The site on this target, spermidine N(1)-acetyltransferase from Clostridia, posed a problem of mixed chemistry. Greasy side chains lay among charged ones, many of them on loops, so a binder had to cover nonpolar surface without leaving buried polar groups unpaired.

Target sequence: MKVKKMLQSERLKLRVLEEQDGSMIVVWRNQKEVIDQLFSYVGITAKQHFNWYEKYINDDTRLEFIIEIKDKKKPIGTIGLNNIDFKNQKAELGIMIGELTEQGKGYGEEAVRSLLQYAFDELNLQKIYLKTFCDNEPAVRLYKKVGFHQEGILRKEIFKNGKFKDVIIMSILKDEWKR

Starting minibinder, 72 residues: MKLTKEEKQEIIRQFEAALKKALERYKKGEISKEEVEKEFDRLYDKFLEKSQDGAINFFIFKILLRFQFLIN

The predicted pose of the binder on its target:
Amino acid sequence: MKVKKMLQSERLKLRVLEEQDGSMIVVWRNQKEVIDQLFSYVGITAKQHFNWYEKYINDDTRLEFIIEIKDKKKPIGTIGLNNIDFKNQKAELGIMIGELTEQGKGYGEEAVRSLLQYAFDELNLQKIYLKTFCDNEPAVRLYKKVGFHQEGILRKEIFKNGKFKDVIIMSILKDEWKR
Amino acid sequence: MKLTKEEKQEIIRQFEAALKKALERYKKGEISKEEVEKEFDRLYDKFLEKSQDGAINFFIFKILLRFQFLIN
């Protein structure tokens, strides 16, 4: 049996995260370039990911997808919703492109747009927000291009790589979403 | 179709109970892994037709994922 929930775009398939994806996620999340843009200090072990997965499958506020390039059948990262709040109709978006050679090709933007369509149309949410490091300029530019607006700056929010880093909060509303 | 809060919760409970019943048959050896997977899909499709509420459909989907995990 296979999970049928799948989101599609021109080049990407977003398929629901499964337990067997864990080894690939561990590889992705232990790369310095990926770690540097995550809020955690360090990479993860396979045991840590398995423990996370058990909690995740029972967490009704989260849904995660694997981002795959369709014509290559190649997984390249994860994208998902966290803190899903149906009472207030909002959720937090998170994305990680773990295949470094596939960064900078527009896949992140394409994945974000596909997830927004799902969140607004199928889940009937009204607001999607996110957090990223202020100095992650490519991500900030991507989110602005998609239509996210700045909500604020969390000053000295995370200590990482020997310094305190500012975190920007951004959001997009359903009535601002085009496509 | 507009459902009350209580009706929505009942749909979720009924779906989970139906999956639990299929899971028990699988654990007893009465049906194969392939057969219980098929029954999970059938029940999922059936219960999605009862609701047009995005939140209920999401919870039904999360429950399905949980039960699929239990048979792997």
């Amino acid at each position: 049996m296979k999970v049928k929930k799948m989101l599609q775009s021109e080049r990407l398939k977003l398929r629901v995260l499964e337990e067997q994806d864990g080894s690939m996620i561990v590889v992705w999340r232990n790369q310095k370039e990926v770690i540097d843009q995550l809020f955690s200090y360090v990479g993860i072990t396979a045991k840590q990911h398995f423990n996370w997965y058990e909690k995740y499958i029972n967490d009704d506020t989260r849904l995660e997808f694997i981002i795959e390039i369709k014509d290559k059948k190649k997984p390249i990262g994860t994208i998902g919703l966290n803190n899903i709040d149906f009472k207030n109709q909002k959720a937090e978006l998170g994305i990680m492109i773990g295949e470094l050679t596939e960064q900078g090709k527009g896949y992140g933007e394409e994945a974000v747009r596909s997830l927004l369509q799902y969140a607004f149309d199928e889940l009937n949410l009204q607001k999607i927000y996110l957090k990223t490091f202020c100095d992650n300029e490519p991500a900030v530019r991507l989110y602005k291009k998609v239509g996210f607006h700045q909500e604020g700056i969390l000053r000295k929010e995370i200590f990482k790589n020997g310094k305190f880093k500012d975190v920007i909060i951004m959001s997009i509303l359903k009535d601002e979403w085009k496509r | 179709m507009k459902l009350t809060k209580e009706e929505k919760q009942e749909i979720i409970r009924q779906f989970e109970a139906a999956l639990k019943k299929a899971l028990e048959r699988y654990k007893k050896g009465e049906i194969s892994k392939e057969e219980v997977e098929k029954e999970f899909d059938r029940l999922y499709d059936k219960f999605l037709e009862k609701s047009q509420d995005g939140a209920i459909n999401f919870f039904i989907f999360k429950i399905l994922l949980r039960f699929q995990f239990l048979i792997n």

All structures and binding changes here were predicted by computer, and none was measured. The starting binder met the target mainly through its third helix. Each design mutated the parent sequence, meaning the best binder up to that point.

## Design 1

The mutations were G to N at position 54, F to K at 61 and F to W at 69. G54 had grazed the target, F61 had covered target K5, V16 and L63, and F69 had lain against target E19, Y53, E54 and I57. Predicted affinity diminished, so the parent stayed. The binder shifted: K61 paired with target E18, W69 lost target E19 and I57, and binder F58 left target I84 and F86. The new salt bridge apparently could not repay the lost packing.

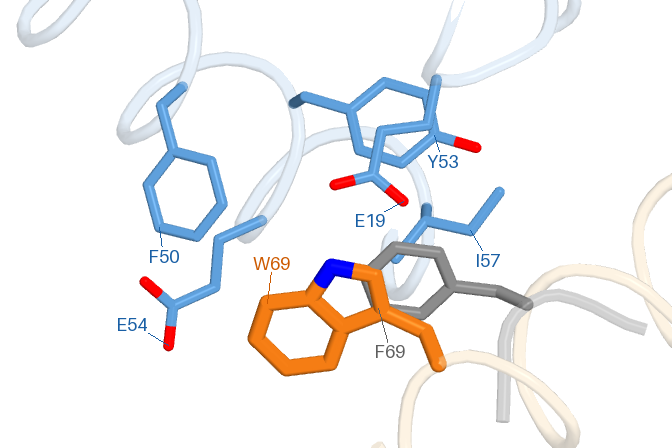
F to W at position 69 near target Y53, E54 and I57, with the old side chain gray, the new one orange and target residues blue. Throughout, dashed lines are the polar contacts of just the one model drawn; the discussion ignores those that don't recur across predictions.

## Design 2

This design changed K to P at position 2, V to I at 36 and F to I at 61. Only F61 had steadily touched the target, at K5, V16 and L63. The result was predicted to be a better binder and became the parent sequence. I61 traded target L63 for V3, while binder Y44 and D45 engaged target K4. A smaller nonpolar side chain may have let the target's N-terminal segment settle closer, though it was not tested alone.

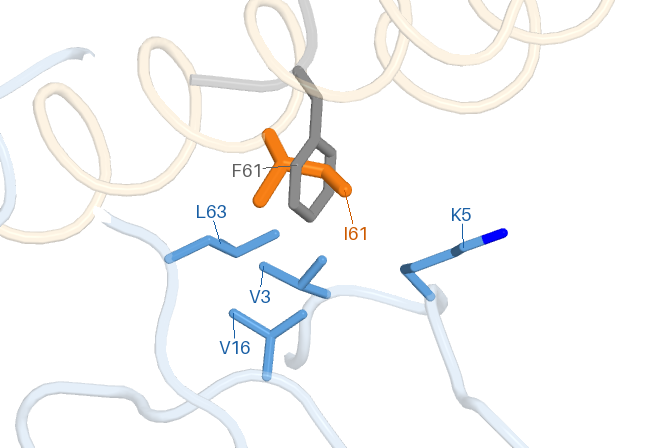
F to I at position 61, with target V3, K5, V16 and L63.

## Design 3

Next came D to Y at position 41, F to A at 59 and R to H at 66. D41 had touched target M1, and F59 target D60 and F86. R66 had formed a salt bridge with target D60 and a hydrogen bond to the target's I57 backbone. The mutations greatly impaired predicted binding and were dropped. No reliable placement emerged, but alanine lacks a ring and histidine lacks arginine's reach, so both plausibly cost contacts around target D60.

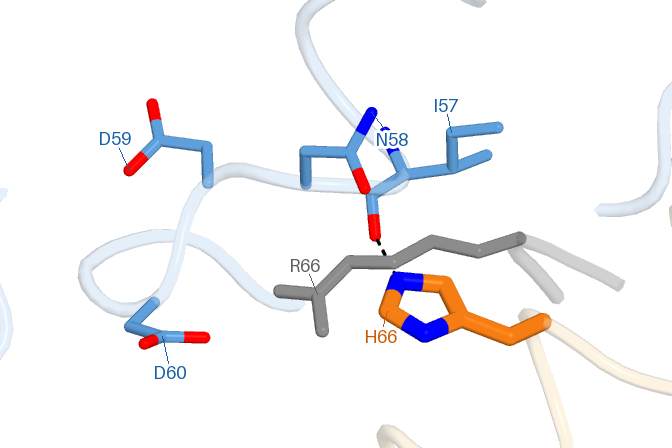
R to H at position 66, with target I57, N58 and D60.

## Design 4

The mutations were K to A at position 50, Q to I at 68 and F to H at 69. K50 had no lasting contact, Q68 had skimmed the target's N-terminus, and F69 had sat among target E19, F50, Y53, E54 and I57. Together they stabilized the modelled complex and were carried forward. I68 rested on target M1, while H69 hydrogen-bonded to target E19 and E54 and still met F50 and I57. A polar ring probably suited this acidic, partly greasy patch, though the credit was shared.

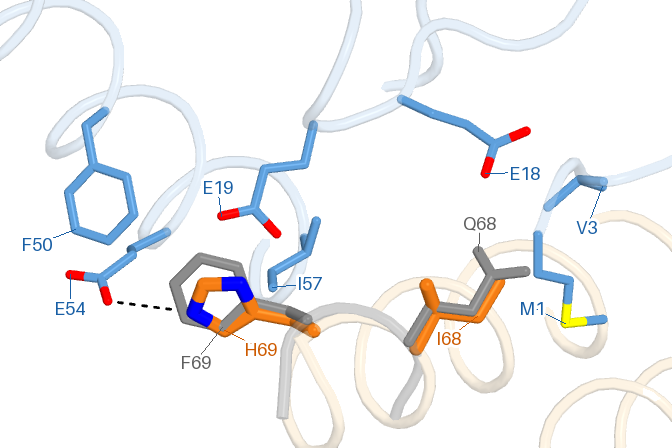
F to H at position 69 and Q to I at 68, with target M1, E19, E54 and I57.

## Design 5

This design changed I to K at position 61, R to K at 66, H to F at 69 and N to I at 72. I61 had covered target V3, K5 and V16, R66 had paired with target D60, and H69 and N72 had hydrogen-bonded to target E19. The variant was predicted to bind less strongly and was set aside. The binder moved, carrying F69 to target L7, Q8 and R15 and K66 to target V16. Losing the polar anchors may have let it slide.

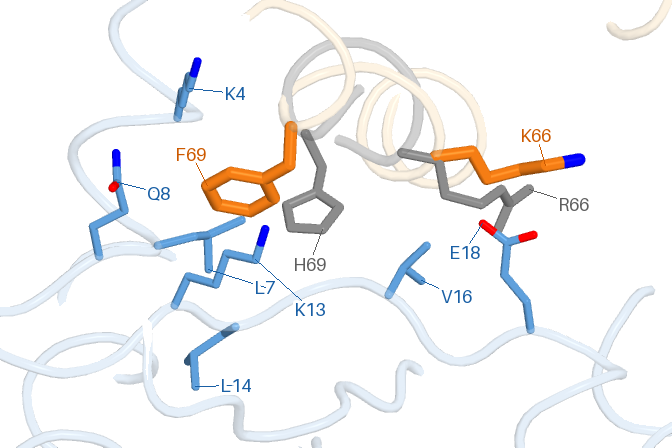
H to F at position 69 and R to K at 66, with the old binder overlaid on the new pose near target L7, Q8 and V16.

## Design 6

Here F went to Y at position 40, Y to R at 44 and L to W at 64. F40 had touched target M1, Y44 target K4 and the K5 backbone, and L64 target M1 and V3. Predicted affinity fell sharply, and the parent was kept. Y40 and R44 found no stable partners, and W64 only brushed target E18. The hold on the target's N-terminus seemed to have failed, perhaps partly because arginine repelled its lysines.

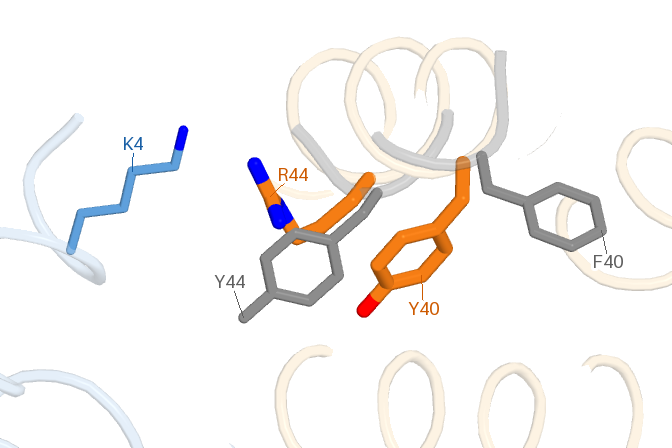
Y to R at position 44 and F to Y at 40, with the old binder overlaid on the new pose near target K4.

## Design 7

The mutations were E to D at position 37, F to L at 58 and H to Y at 69. E37 had touched target M1, F58 had spanned target D60, R62, L63, I84, F86 and L123, and H69 had bonded to target E19 and E54. This was expected to be a poorer binder and was not kept. D37 still met target M1, but L58 reached only target L63 and L123, and Y69 packed without histidine's hydrogen bonds. Either loss could have contributed.

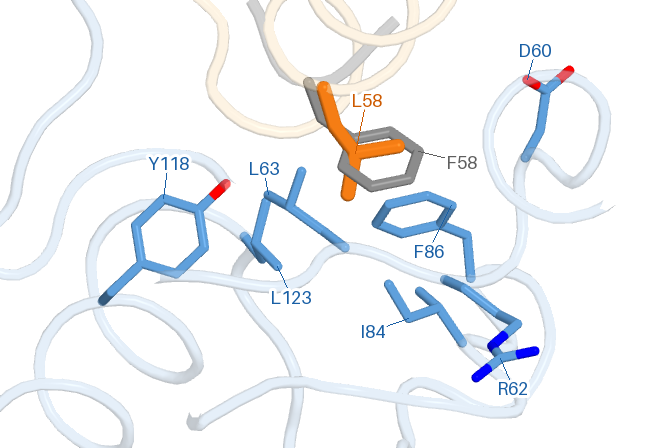
F to L at position 58, with target L63, I84, F86 and L123.

## Design 8

This design changed F to Q at position 40, L to R at 64 and R to T at 66. F40 and L64 had flanked target M1, and R66 had paired with target D60. Predicted binding suffered badly, so the parent stood. Q40 lost contact, R64 turned to target E18, and T66 kept only the bond to the target's I57 backbone. A salt bridge to E18 again seemed poor compensation for the contacts surrendered.

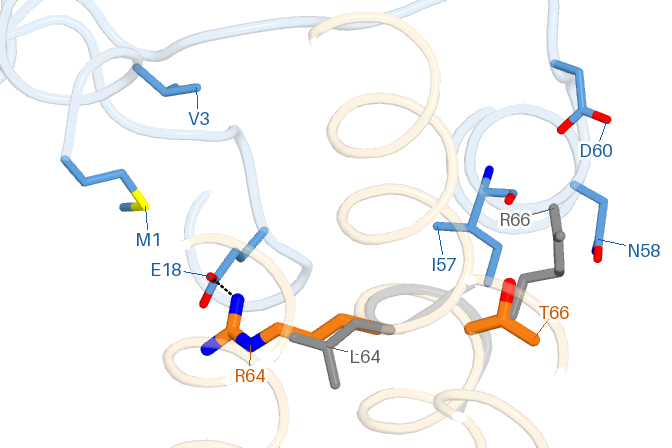
R to T at position 66 and L to R at 64, with target M1, E18, I57 and D60.

## Design 9

The mutations were Y to W at position 26, D to E at 41, A to V at 55 and N to E at 57. Y26 and N57 had no steady partners, D41 had met target M1 and paired with K4, and A55 had grazed target F86, E122 and L123. The modelled complex was stabilized, making this the parent sequence. V55 nestled against target F86 and L123, and E57 formed a salt bridge with target K5. These gains presumably outweighed E57's closeness to target E122 and position 41's lost salt bridge. W26 stayed off the interface.

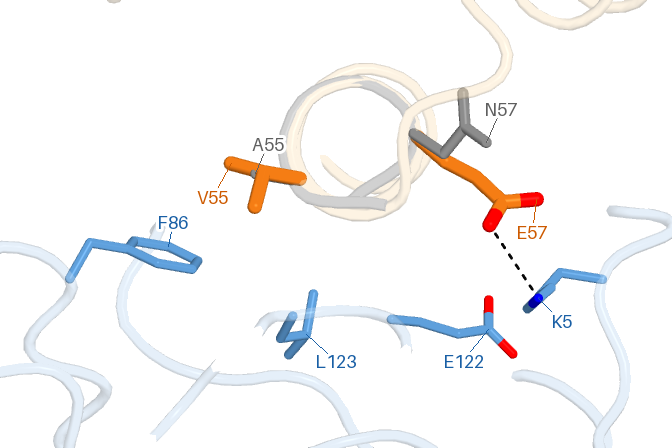
A to V at position 55 and N to E at 57, with target K5, F86, E122 and L123.

## Design 10

Here F went to L at position 58, K to L at 62, L to D at 64 and L to F at 65. F58 had filled the patch around target I84, and K62 had hydrogen-bonded to the target backbone at Y56, D59 and R62. L64 had touched target M1, and L65 target V3, V16, E18 and I57. The variant was computed to bind far less strongly and was discarded. Its position was uncertain, leaving no contacts to read, but leucine could not have supplied lysine's hydrogen bonds.

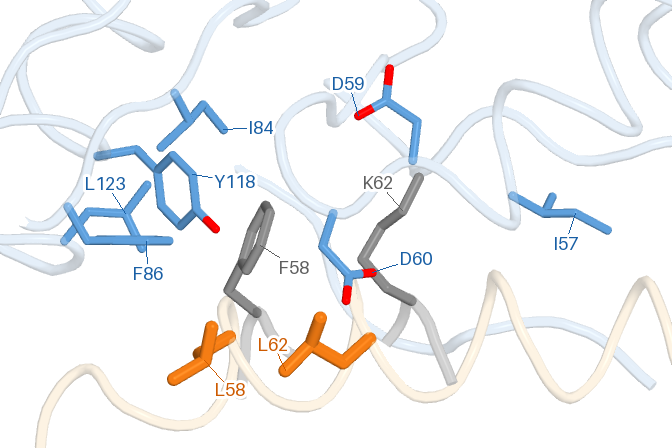
F to L at position 58 and K to L at 62, overlaid on the parent's pose near target D59, I84 and F86.

## Design 11

This design changed F to Y at position 40, F to N at 59 and K to T at 62. F40 had met target M1, F59 target D60 and F86, and K62 the target backbone around D59. Predicted affinity dropped steeply, and the parent remained. The binder could not be placed with confidence. Threonine was probably too short to replace lysine, although both lost phenylalanines may also have mattered.

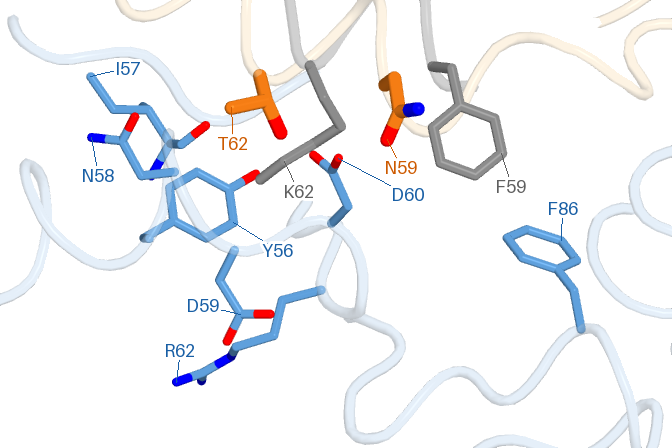
K to T at position 62 and F to N at 59, overlaid on the parent's pose near target Y56, D59 and F86.

## Design 12

The mutations were K to E at position 5, I to L at 12 and Q to D at 14, all first-helix positions without steady target contact. The design was predicted to be on par with the parent sequence, which was retained. The new residues also made no lasting contact, which probably explained the indifference.

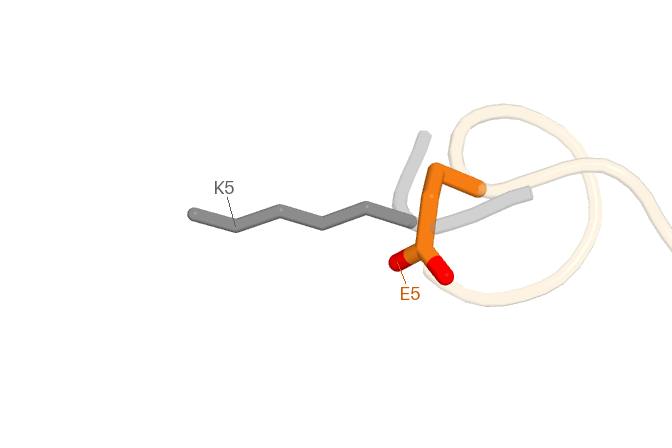
K to E at position 5, with no target residue near enough to draw.

## Design 13

Next came E to S at position 37, F to Q at 40, V to F at 55 and L to F at 65. E37 and F40 had touched target M1, V55 target F86 and L123, and L65 target V3, V16, E18 and I57. Predicted binding was severely impaired, and the mutations were dropped. Contact with target M1 faded and F55 lost target L123. F65 reached target Y56 and L63, but binder K62 and R66 lost target I57, suggesting that the bulkier ring displaced its neighbors.

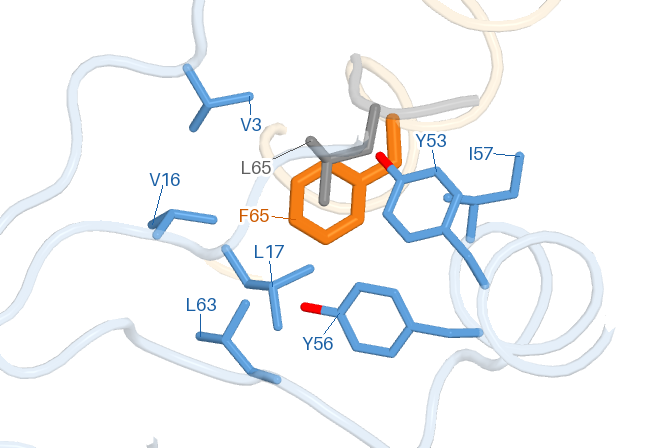
L to F at position 65, with target V16, Y56, I57 and L63.

## Design 14

This design changed K to F at position 62, R to Y at 66 and I to R at 68. K62 and R66 had gripped the target from Y56 to R62, and I68 had touched target M1. The modelled complex was strongly destabilized, so the parent stayed. No trustworthy arrangement was found. Aromatic rings were presumably poor substitutes for cations facing backbone oxygens and an aspartate.

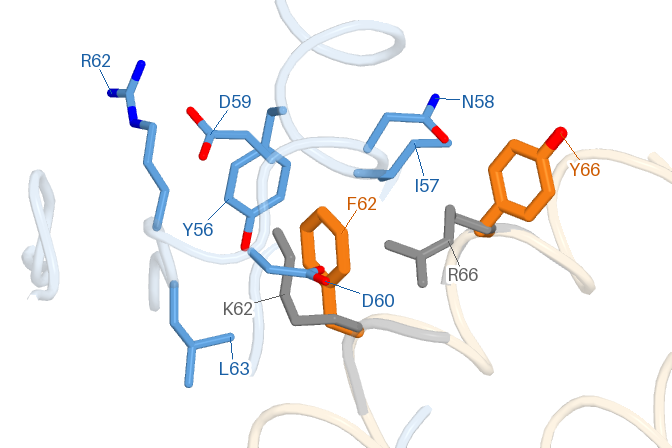
K to F at position 62 and R to Y at 66, overlaid on the parent's pose near target Y56, D59 and D60.

## Design 15

The mutations were E to D at position 41, E to V at 57 and R to Q at 66. E41 had touched target M1, while E57 and R66 had formed salt bridges with target K5 and D60, respectively. The variant was expected to bind much less strongly and was not kept. D41 still met target M1, V57 target K5, and Q66 target I57 and N58, but both salt bridges vanished. With the packing largely preserved, charge pairing looked important.

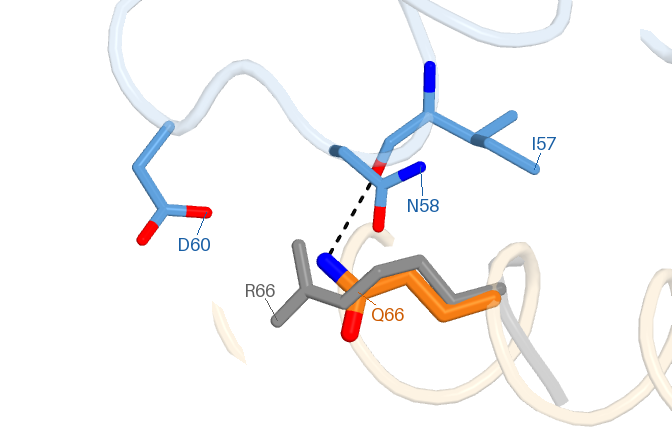
R to Q at position 66, with target I57, N58 and D60.

## Design 16

Here E went to G at position 41, D to Y at 45 and E to M at 57. E41 had met target M1, D45 had paired with target K4, and E57 with target K5. Predicted affinity declined, and the parent stood. G41 lost contact, Y45 bonded to the target's K2 backbone, and M57 lay against target V3, K4, L7 and Y118. The new packing apparently did not replace acids facing the target's lysines.

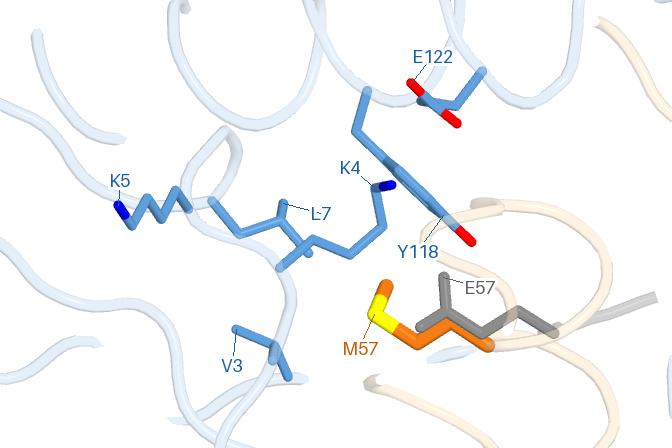
E to M at position 57, with target V3, K4, L7 and Y118.

## Design 17

This design changed E to Q at position 57, F to W at 58, L to T at 65 and N to K at 72. E57 had paired with target K5, F58 had covered the patch around target I84, L65 had bridged target V3, V16 and I57, and N72 had bonded to target E19. It was predicted to be a poorer binder and was set aside. W58 added target L81 and a bond to the D60 backbone, and K72 paired with target E19. However, Q57 lost its salt bridge and T65 kept only target I57, which may have masked any benefit.

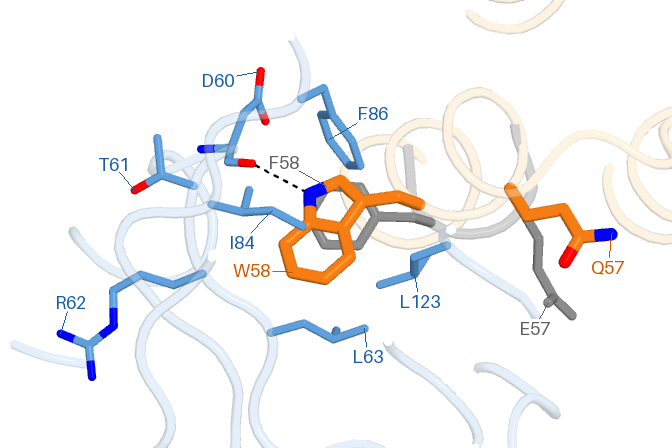
F to W at position 58 and E to Q at 57, with target D60, L63, I84 and F86.

## What the predictions favored

Design 9, which also carried the mutations of designs 2 and 4, was best overall. Its interface was modelled with confidence, and it was predicted to bind far better than the starting sequence.

Final sequence: MPLTKEEKQEIIRQFEAALKKALERWKKGEISKEEIEKEFERLYDKFLEASQDGVIEFFIIKILLRFIHLIN

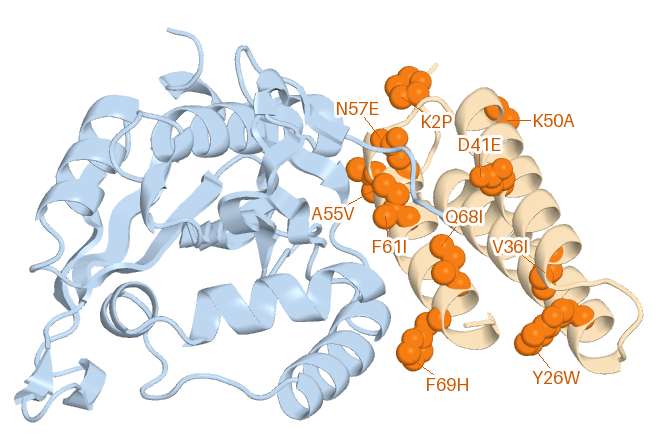
The final complex, with the target pale blue, the binder pale orange and side chains that differ from the start as orange spheres.

Because mutations came in groups, each positional preference was an inference. The predictions favored a nonpolar core on the binder's third helix: V55, F58 and F59 around target F86, and medium aliphatic residues at 61 and 65 over target V3 and V16. Binder F40, L64 and I68 covered target M1.

Around that core, they favored matched polar groups: K62 for the target's backbone oxygens, R66 for target D60, H69 and N72 for target E19, and acids at 45 and 57 for target K4 and K5, with Y44 beside K4.

They disfavored designs that replaced K62 or R66, shrank F58 or F59, put charge at 61 or 64, or removed the acid at 57. New salt bridges to target E18 did not rescue designs that gave up nonpolar packing.